The target was probable cyclic pyranopterin monophosphate synthase (moaC) from Pyrobaculum aerophilum.

Here is its sequence: MIVDISKKPDVFRYARASANADVKKCNTAVAAKAATVASRYLPFLHPLPLSATAWCKDGKFYVEGIAHWQTGVEMDVLFGVLVGLLGSGAVKIENLRVEIKQKQTTPPIIENVNTSEAPITREGDLVASAYGRMKVVNLDIVKNPVEKGHPIYAAQTAAALNAKRLCELLGGPCPSVQHFKIEIITSDSVEVRTFIKARDITPAPEALFSAGVALLTIWDMIKKYEKDENGQYPYTYISELHLD

And here is the starting nanobody, numbered sequentially along the chain: EVQLVESGGGLVQPGGSLTLSCAASGFTFSGYNLAWYRQAPGKKRELVAYINEGGMIVYMKSVKGRFTISRDNAKNSVYLQMNSLRAEDTAVYYCAAENNDDFIDYWGQGTLVTVSS

Predicted structure:
Amino acid sequence: MIVDISKKPDVFRYARASANADVKKCNTAVAAKAATVASRYLPFLHPLPLSATAWCKDGKFYVEGIAHWQTGVEMDVLFGVLVGLLGSGAVKIENLRVEIKQKQTTPPIIENVNTSEAPITREGDLVASAYGRMKVVNLDIVKNPVEKGHPIYAAQTAAALNAKRLCELLGGPCPSVQHFKIEIITSDSVEVRTFIKARDITPAPEALFSAGVALLTIWDMIKKYEKDENGQYPYTYISELHLD
Amino acid sequence: EVQLVESGGGLVQPGGSLTLSCAASGFTFSGYNLAWYRQAPGKKRELVAYINEGGMIVYMKSVKGRFTISRDNAKNSVYLQMNSLRAEDTAVYYCAAENNDDFIDYWGQGTLVTVSS
């Protein structure tokens, strides 16, 4: 279910997300663009007119976004960070999190930063596996249907669909997927493992992307139970996401 | 003026029961998701139970099976039935209302529950 927001007023919605990754060149243009279209990839997000900016500093990749709209933008900017890092060639991502979200009656100031673009290279094996882990407060909720649907089943479906769609965001040749498998386990955290075979082009970025999409789909479906009294997510984040 | 007013807090023995009520004035609960939060001394405020406008319920692990949330939109009220109370349930309990996937729109002022011999 996409939640009913028809009665909510338009206010300025702001969020900033970040992750740690060791990348040589940051693809901030891809990140900013991906944030603006996140609702096409994360199945329960409301579309909204997002303005987004991305940058790198001190081993961290950042995306921030503003919309004058009925819903928050934290999932959109998280998606922007994920795609931006994959567009930057990241194979290991840590601490993908919402640093802050806000709503206010006056427009927030977003710093206009230099954008950069780097083509992704597709060197690697035709078989790829990825692992991801997300910390959550309410693990028991992940195991059961919530108002948006069943988090695990929805994440499996979203991941499978998205395994074929990363190149829409990054450009260039797309892997021809021959096999996709996903396993989601709830231990002391939410863990995901993806496995992809492709014919001619390495699916390594798609293995990471589908794992990240699975975790972000779960997060979006449970986020109302994860937020603190100030609407923040101090204990909910993707702690690690990497190729095997 | 918008108000949420909790009532029913007090002193109760371990293993006892208590019913909290929260009534709204200045707006209606129809169209809102409702929750009970609690805050023990020196701790952050935590979610206890949640009920959406359609009646779907979520409980935190520590209270599941002991607490029951319910709503009555005709009476503009939300309730928390607390059974098998433990000393760790001692806290100020807050009623909260939100309008979907954002910040809490309204908070009550809280009602104290003390579980002690």
């Amino acid at each position: 279910m996409i939640v009913d927001i028809s009665k909510k007023p338009d206010v300025f919605r702001y969020a900033r997300a970040s992750a740690n990754a060791d990348v040589k060149k940051c693809n901030t243009a891809v990140a900013a663009k991906a944030a603006t279209v996140a609702s096409r990839y994360l199945p329960f997000l409301h579309p909204l007119p997002l303005s987004a900016t991305a940058w790198c500093k001190d081993g961290k990749f950042y995306v921030e976004g503003i919309a004058h709209w009925q819903t928050g933008v934290e999932m959109d900017v998280l998606f922007g960070v994920l795609v931006g890092l994959l567009g930057s060639g990241a194979v290991k991502i840590e601490n993908l999190r919402v640093e802050i979200k806000q709503k206010q009656t006056t427009p927030p100031i977003i710093e206009n930063v230099n954008t950069s673009e780097a083509p992704i290279t597709r060197e690697g094996d035709l078989v790829a596996s990825a692992y991801g882990r997300m910390k959550v407060v309410n693990l028991d909720i992940v195991k059961n249907p919530v108002e948006k649907g069943h988090p695990i089943y929805a994440a499996q479906t979203a991941a499978a669909l998205n395994a074929k769609r990363l190149c829409e965001l990054l450009g260039g040749p797309c892997p021809s997927v021959q096999h996709f498998k996903i396993e989601i386990i709830t231990s002391d955290s939410v863990e995901v493992r993806t496995f992809i075979k492709a014919r001619d082009i390495t699916p390594a970025p798609e293995a990471l992307f589908s794992a990240g999409v699975a975790l972000l789909t779960i997060w979006d479906m449970i986020k109302k139970y994860e937020k603190d009294e100030n609407g923040q997510y101090p204990y909910t984040y993707i702690s690690e996401l990497h190729l095997d | 003026e918008v108000q949420l007013v909790e009532s029913g807090g007090g002193l109760v023995q371990p293993g006892g029961s208590l019913t909290l009520s929260c009534a709204a004035s200045g707006f209606t609960f129809s169209g809102y998701n409702l929750a009970w939060y609690r805050q023990a001394p020196g701790k952050k405020r935590e979610l206890v139970a949640y009920i959406n406008e359609g009646g779907m319920i979520v409980y935190m692990k520590s209270v599941k099976g002991r607490f029951t949330i319910s709503r009555d939109n005709a009476k503009n009220s939300v309730y928390l039935q607390m059974n098998s109370l433990r000393a760790e349930d001692t806290a100020v309990y807050y009623c909260a209302a939100e309008n979907n996937d954002d910040f809490i729109d309204y908070w009550g002022q809280g009602t104290l529950v003390t579980v002690s011999s």

Every structure and outcome I describe was predicted, and none comes from a binding measurement.

## Mutant 1

Let's begin with V58->I in the binder's CDR2 and F103->M in CDR3. This mutant ranked far worse than the starting design, our baseline. V58 had rested against target I141 and Y225, while the F103 ring had nestled among target K101, Q102, K103, N230 and G231. Afterwards, no reliable binding arrangement emerged. Either mutation could have disturbed the fit.

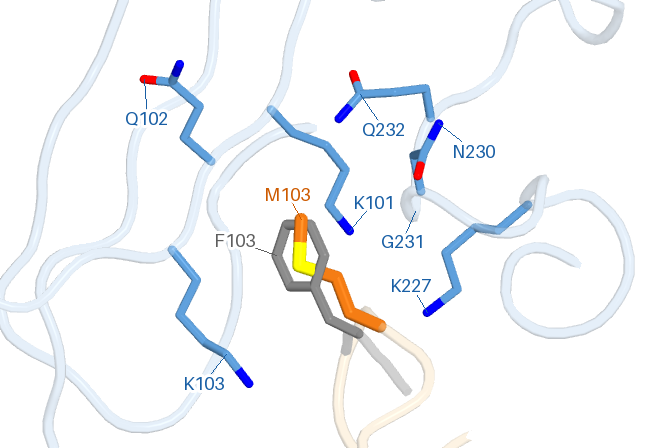
Here is F103->M, old side chain gray and new orange, with target residues including K101, K103 and N230 in blue. These views use one predicted model apiece and draw its polar contacts as dashes; some don't hold up in repeat predictions, and the text doesn't count them.

## Mutant 2

With D101->M in CDR3, predicted affinity fell sharply. The aspartate had only grazed target K8 and K227, yet with methionine the binder could not be placed with confidence. Those slight contacts hardly explain the result, though a negative charge may have been useful near the lysines.

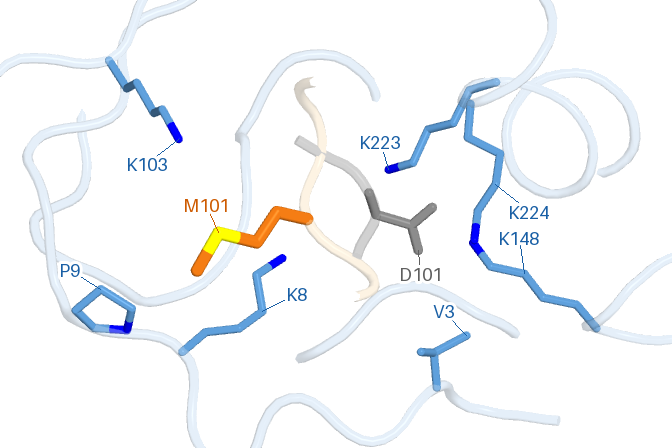
D101->M is shown with target residues including K8, K148, K223 and K224.

## Mutant 3

Next, Y50->W in CDR2 was combined with V58->I and F103->M. The trio was predicted to bind far worse than the baseline. Y50 had lain against target K224 and Y225, hydrogen bonding to the lysine, and the mutant's contacts were uncertain. Since the other two mutations had already fared badly together, we learned little about tryptophan itself.

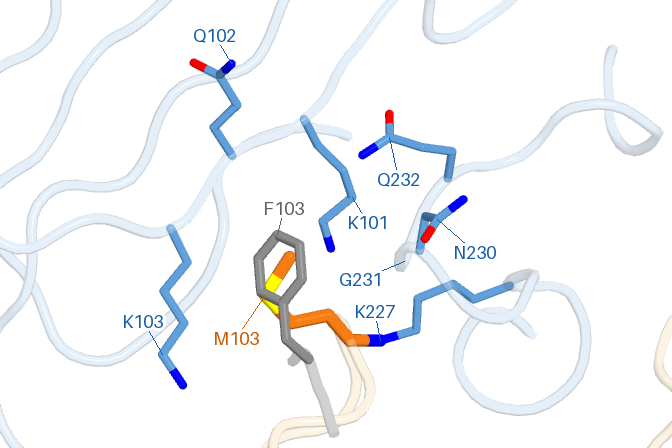
This view shows F103->M with target K101, Q102, K103 and their neighbours.

## Mutant 4

D101->E lengthened an acidic CDR3 side chain by one carbon, and predicted affinity rose. Where aspartate had made only glancing contact, glutamate formed salt bridges with target K148 and K223, leaned on K223 and K224, and hydrogen bonded through its backbone to K227.

The extra reach probably delivered the charge to those lysines. That apparently outweighed a like charge nearby, target D220, and the loss of hydrogen bonds from binder Y50 and N100. This mutant became the baseline.

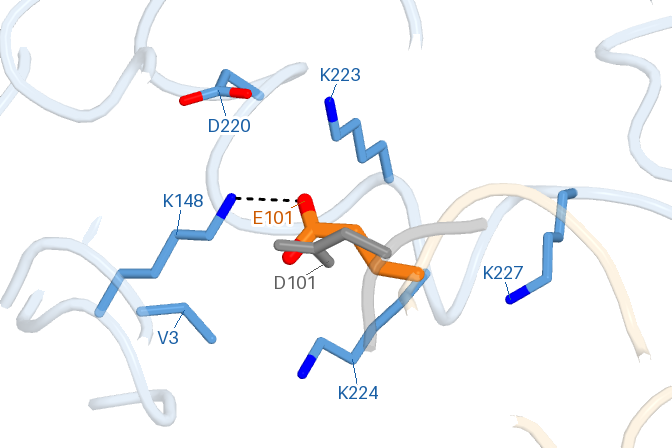
D101->E appears with target residues including K148, D220, K223 and K224.

## Mutant 5

Pairing N52->Y in CDR2 with N99->I in CDR3 was predicted to weaken binding greatly. N52 had hydrogen bonded to target E147, and N99 had touched target K8 and made a backbone hydrogen bond to it. The mutant gave no trustworthy complex. Both replacements were bulkier and less polar, but I can't separate their effects.

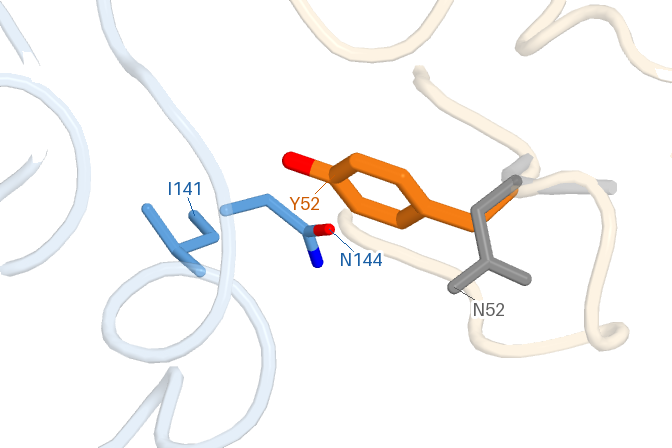
For N52->Y, the old binder is laid onto the new pose, beside target I141 and N144.

## Mutant 6

Within CDR3, N99->M came together with E101->W, and the pair ranked far worse. The baseline had held target K8 through N99, and target K148 and K223 through the glutamate's salt bridges. The new interface was too uncertain to read, although tryptophan had no charge with which to replace those bridges.

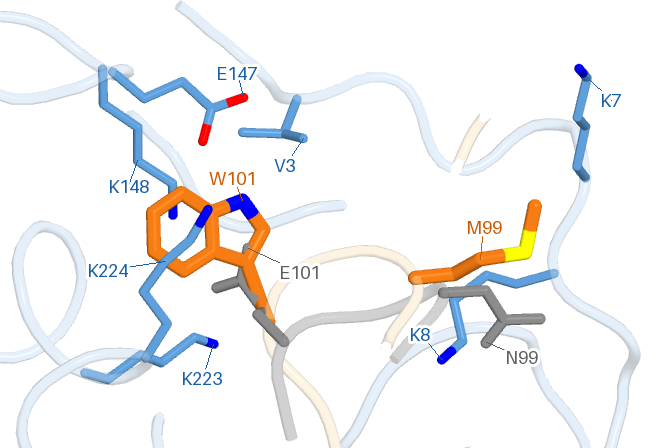
E101->W and N99->M are drawn with target residues including K8, K148 and K223.

## Mutant 7

What about D105->S in CDR3? It was expected to reduce affinity substantially. The aspartate had formed a salt bridge with target K103, and with a small, neutral serine there, the binder had no dependable placement. Because nothing else was mutated, I infer that this charge pair helped anchor the loop.

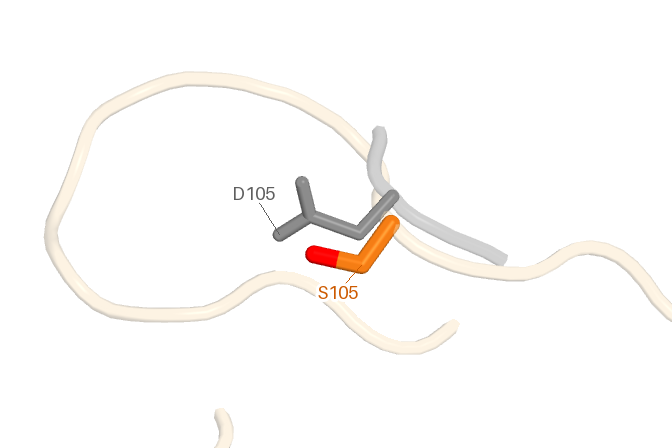
D105->S is shown with the old binder laid onto the new pose and no target residue drawn.

## Mutant 8

E101->W was then tried alone, and predicted affinity fell steeply. The glutamate's bridges to target K148 and K223 gave way to a complex that could not be modelled confidently. So tryptophan was enough to do the damage, presumably through lost charge, added bulk or both.

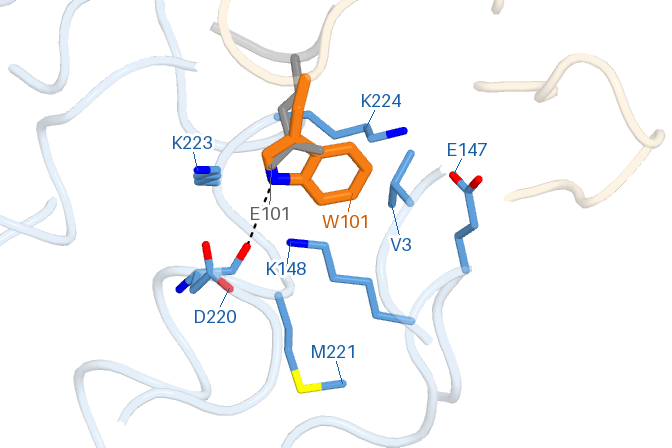
Here E101->W appears with target residues including E147, K148, K223 and K224.

## Mutant 9

M56->N in CDR2 and N99->L in CDR3 were together predicted to strengthen binding. Methionine had touched target V146 and E147, whereas the shorter asparagine touched only E147. Leucine stayed against target K8 but lacked the earlier backbone hydrogen bond.

These contacts don't readily explain the gain. Perhaps leucine suited the hydrocarbon stem of the lysine, or asparagine suited its polar neighbour. Both mutations entered the baseline.

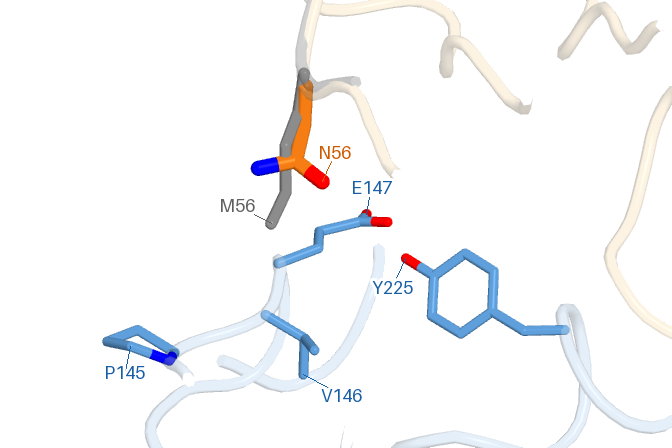
M56->N is shown beside target P145, V146, E147 and Y225.

## Mutant 10

Back in CDR3, E101->Y ranked far worse. In this baseline, the glutamate had bridged to target K148 and rested on K224, despite the like charge of target E147 nearby. Tyrosine left the binder's position unresolved. Like methionine and tryptophan, it offered a large neutral group where the target seemed to prefer an acid.

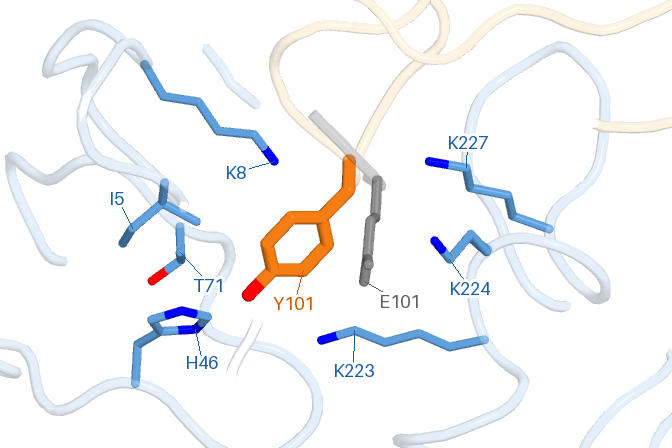
E101->Y appears with target residues including K8, K223, K224 and K227.

## Mutant 11

Two CDR3 mutations, L99->N and F103->Y, were predicted to weaken binding markedly. L99 had contacted target K8, and F103 had fitted against target K101 to K103, N230 and G231. No credible arrangement replaced these contacts. Earlier baselines had accommodated N99, so I suspect the tyrosine's added hydroxyl, but it was never tested alone.

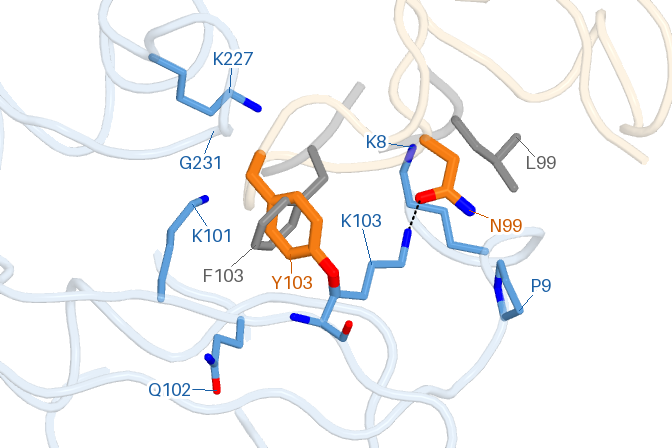
F103->Y and L99->N are shown with target residues including K8, Q102 and G231.

## Mutant 12

When L99->N was paired with neighbouring E98->D, predicted affinity fell a long way. Binder E98 had made a salt bridge with target K227, while L99 had leaned on target K8. The shorter acid may have lacked the reach, but with two mutations and no reliable structure, that remained a guess.

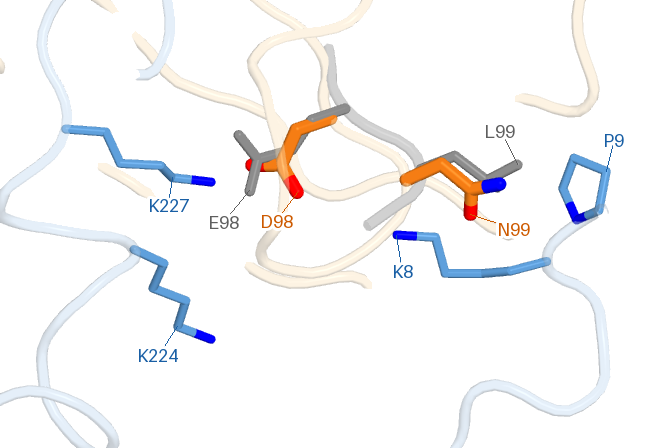
This close-up shows L99->N and E98->D with target K8, P9, K224 and K227.

## Mutant 13

Over in CDR1, N33->D was expected to enhance affinity. The asparagine had made no lasting contact with the target. Aspartate, nearly the same size, formed a salt bridge with target K224, which plausibly outweighed its closeness to the acidic target E147.

CDR3 contacts shifted too: binder D102 came against target K8, and binder E101 lost its backbone hydrogen bond to target K227. The mutation was carried forward.

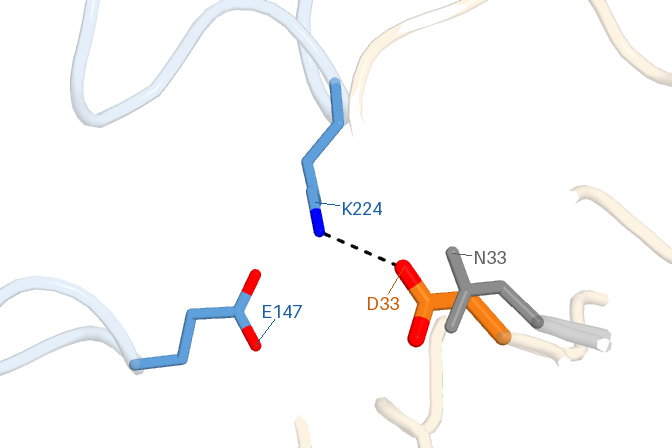
N33->D is drawn with target E147 and K224.

## Mutant 14

N100->A and I104->Q, both in CDR3, left predicted affinity about the same. N100 had touched target V3 and hydrogen bonded through its backbone to K8, while alanine simply rested on K8. I104 had only brushed target K227, while glutamine hydrogen bonded to the backbone of target D228. Elsewhere, new hydrogen bonds appeared and binder E101 lost a salt bridge to target K223. Gains and losses may have cancelled, and the baseline stayed.

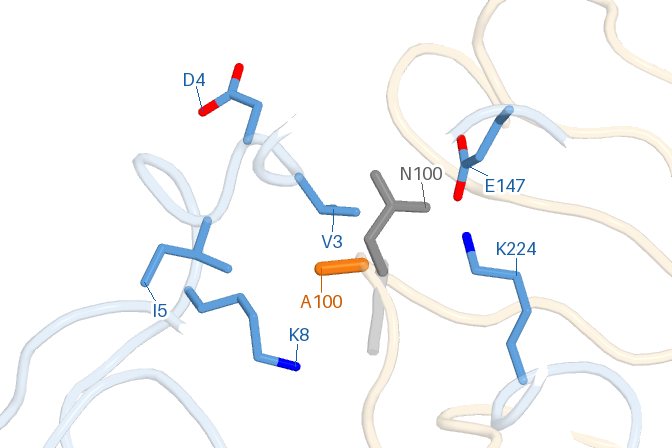
N100->A appears with target residues including V3, D4 and K8.

## Mutant 15

The CDR3 mutant carrying N100->V and F103->Q was predicted to bind far worse. Valine preserved the asparagine's contacts with target V3 and K8. Glutamine, however, merely skimmed the patch around target Q102 and G231 where phenylalanine had been seated. Losing the aromatic ring was the likelier cause, although other contacts changed too, including binder L99 leaving target K8.

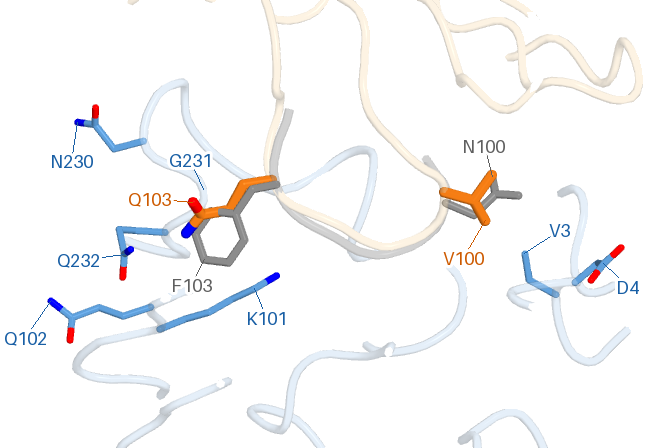
F103->Q and N100->V are shown with target residues including V3, Q102 and G231.

## Mutant 16

Combining N52->Y in CDR2 with N100->S in CDR3 sent predicted affinity far below the baseline. Tyrosine kept the contact with target E147 and added K224 and Y225, with a hydrogen bond to the latter. Serine hydrogen bonded to target K8 but gave up V3.

Locally, that looked attractive. But salt bridges disappeared between binder K64 and target D140, and between binder E101 and target K223. The new contacts may have come at the expense of the wider interface.

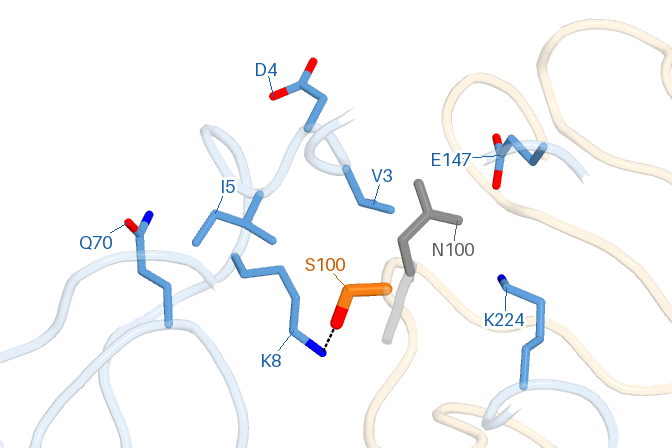
Here is N100->S with target residues including V3, K8 and K224.

## Mutant 17

G31->Q in CDR1 and N100->G in CDR3 together ranked better. Glutamine settled against target K7, which glycine had scarcely reached. G100 traded the asparagine's contacts with target V3 and K8 for a backbone hydrogen bond to target K224, while binder E101 lost its bridge to target K223.

The added side chain may have helped, as may glycine's freedom to adopt unusual backbone angles. Neither was isolated, and both joined the baseline.

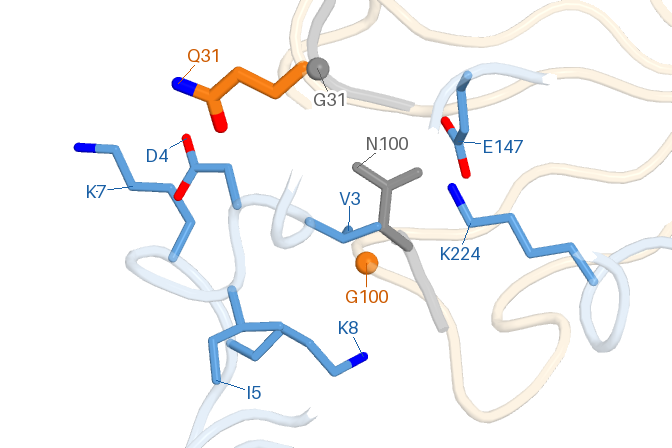
N100->G and G31->Q appear with target residues including K7, K8 and K224.

## Mutant 18

In CDR3, E101->S was expected to reduce affinity. Glutamate had bridged to target K148 and lain against V3, K223 and K224. Serine retained only the K224 contact, and binder N56 and G100 lost their hydrogen bonds to the target. Relief from the like charges of target E147 and D220 apparently did not compensate, so glutamate stayed.

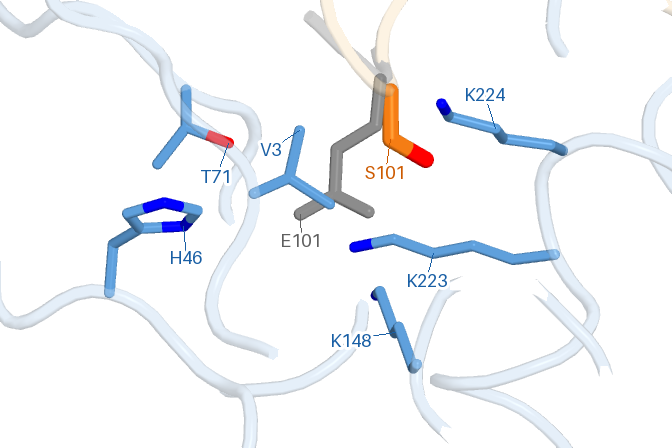
E101->S is shown with target residues including V3, K148, K223 and K224.

## The design and its target

The best design overall was mutant 17, which ranked far better than the start and carried G31->Q, N33->D, M56->N, N99->L, N100->G and D101->E.

Here is its sequence: EVQLVESGGGLVQPGGSLTLSCAASGFTFSQYDLAWYRQAPGKKRELVAYINEGGNIVYMKSVKGRFTISRDNAKNSVYLQMNSLRAEDTAVYYCAAELGEDFIDYWGQGTLVTVSS

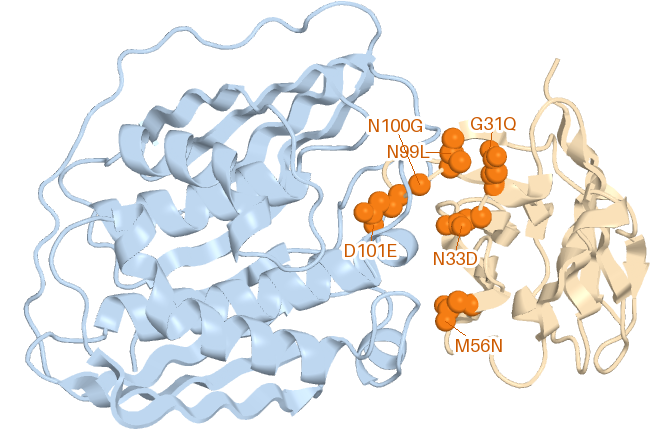
The whole final complex shows the target in pale blue and the binder in pale orange, with side chains that differ from the start as orange spheres.

So what did this target want? Above all, the predictions favored acids that could reach its basic residues. In the confidently modelled final complex, binder D33 paired with target K224, E98 with K227, E101 with K148, D102 with K8 and R13, and D105 with K103. Single mutations supported aspartate at binder positions 33 and 105, and glutamate at 101.

The favored designs also kept binder F103 against the target's Q102 and G231 patch, and binder L47, Y50 and V58 around target Y225. Binder Q31, N56, L99 and G100 were favored too, though only in pairs.

The predictions argued against neutral replacements at binder positions 101 and 105, especially large ones at 101. Every mutant that replaced binder F103 or put tyrosine at 52 also ranked far worse, always alongside other mutations. The preferred binder kept that phenylalanine, a compact polar residue at 52, and acids within reach of the target's lysines.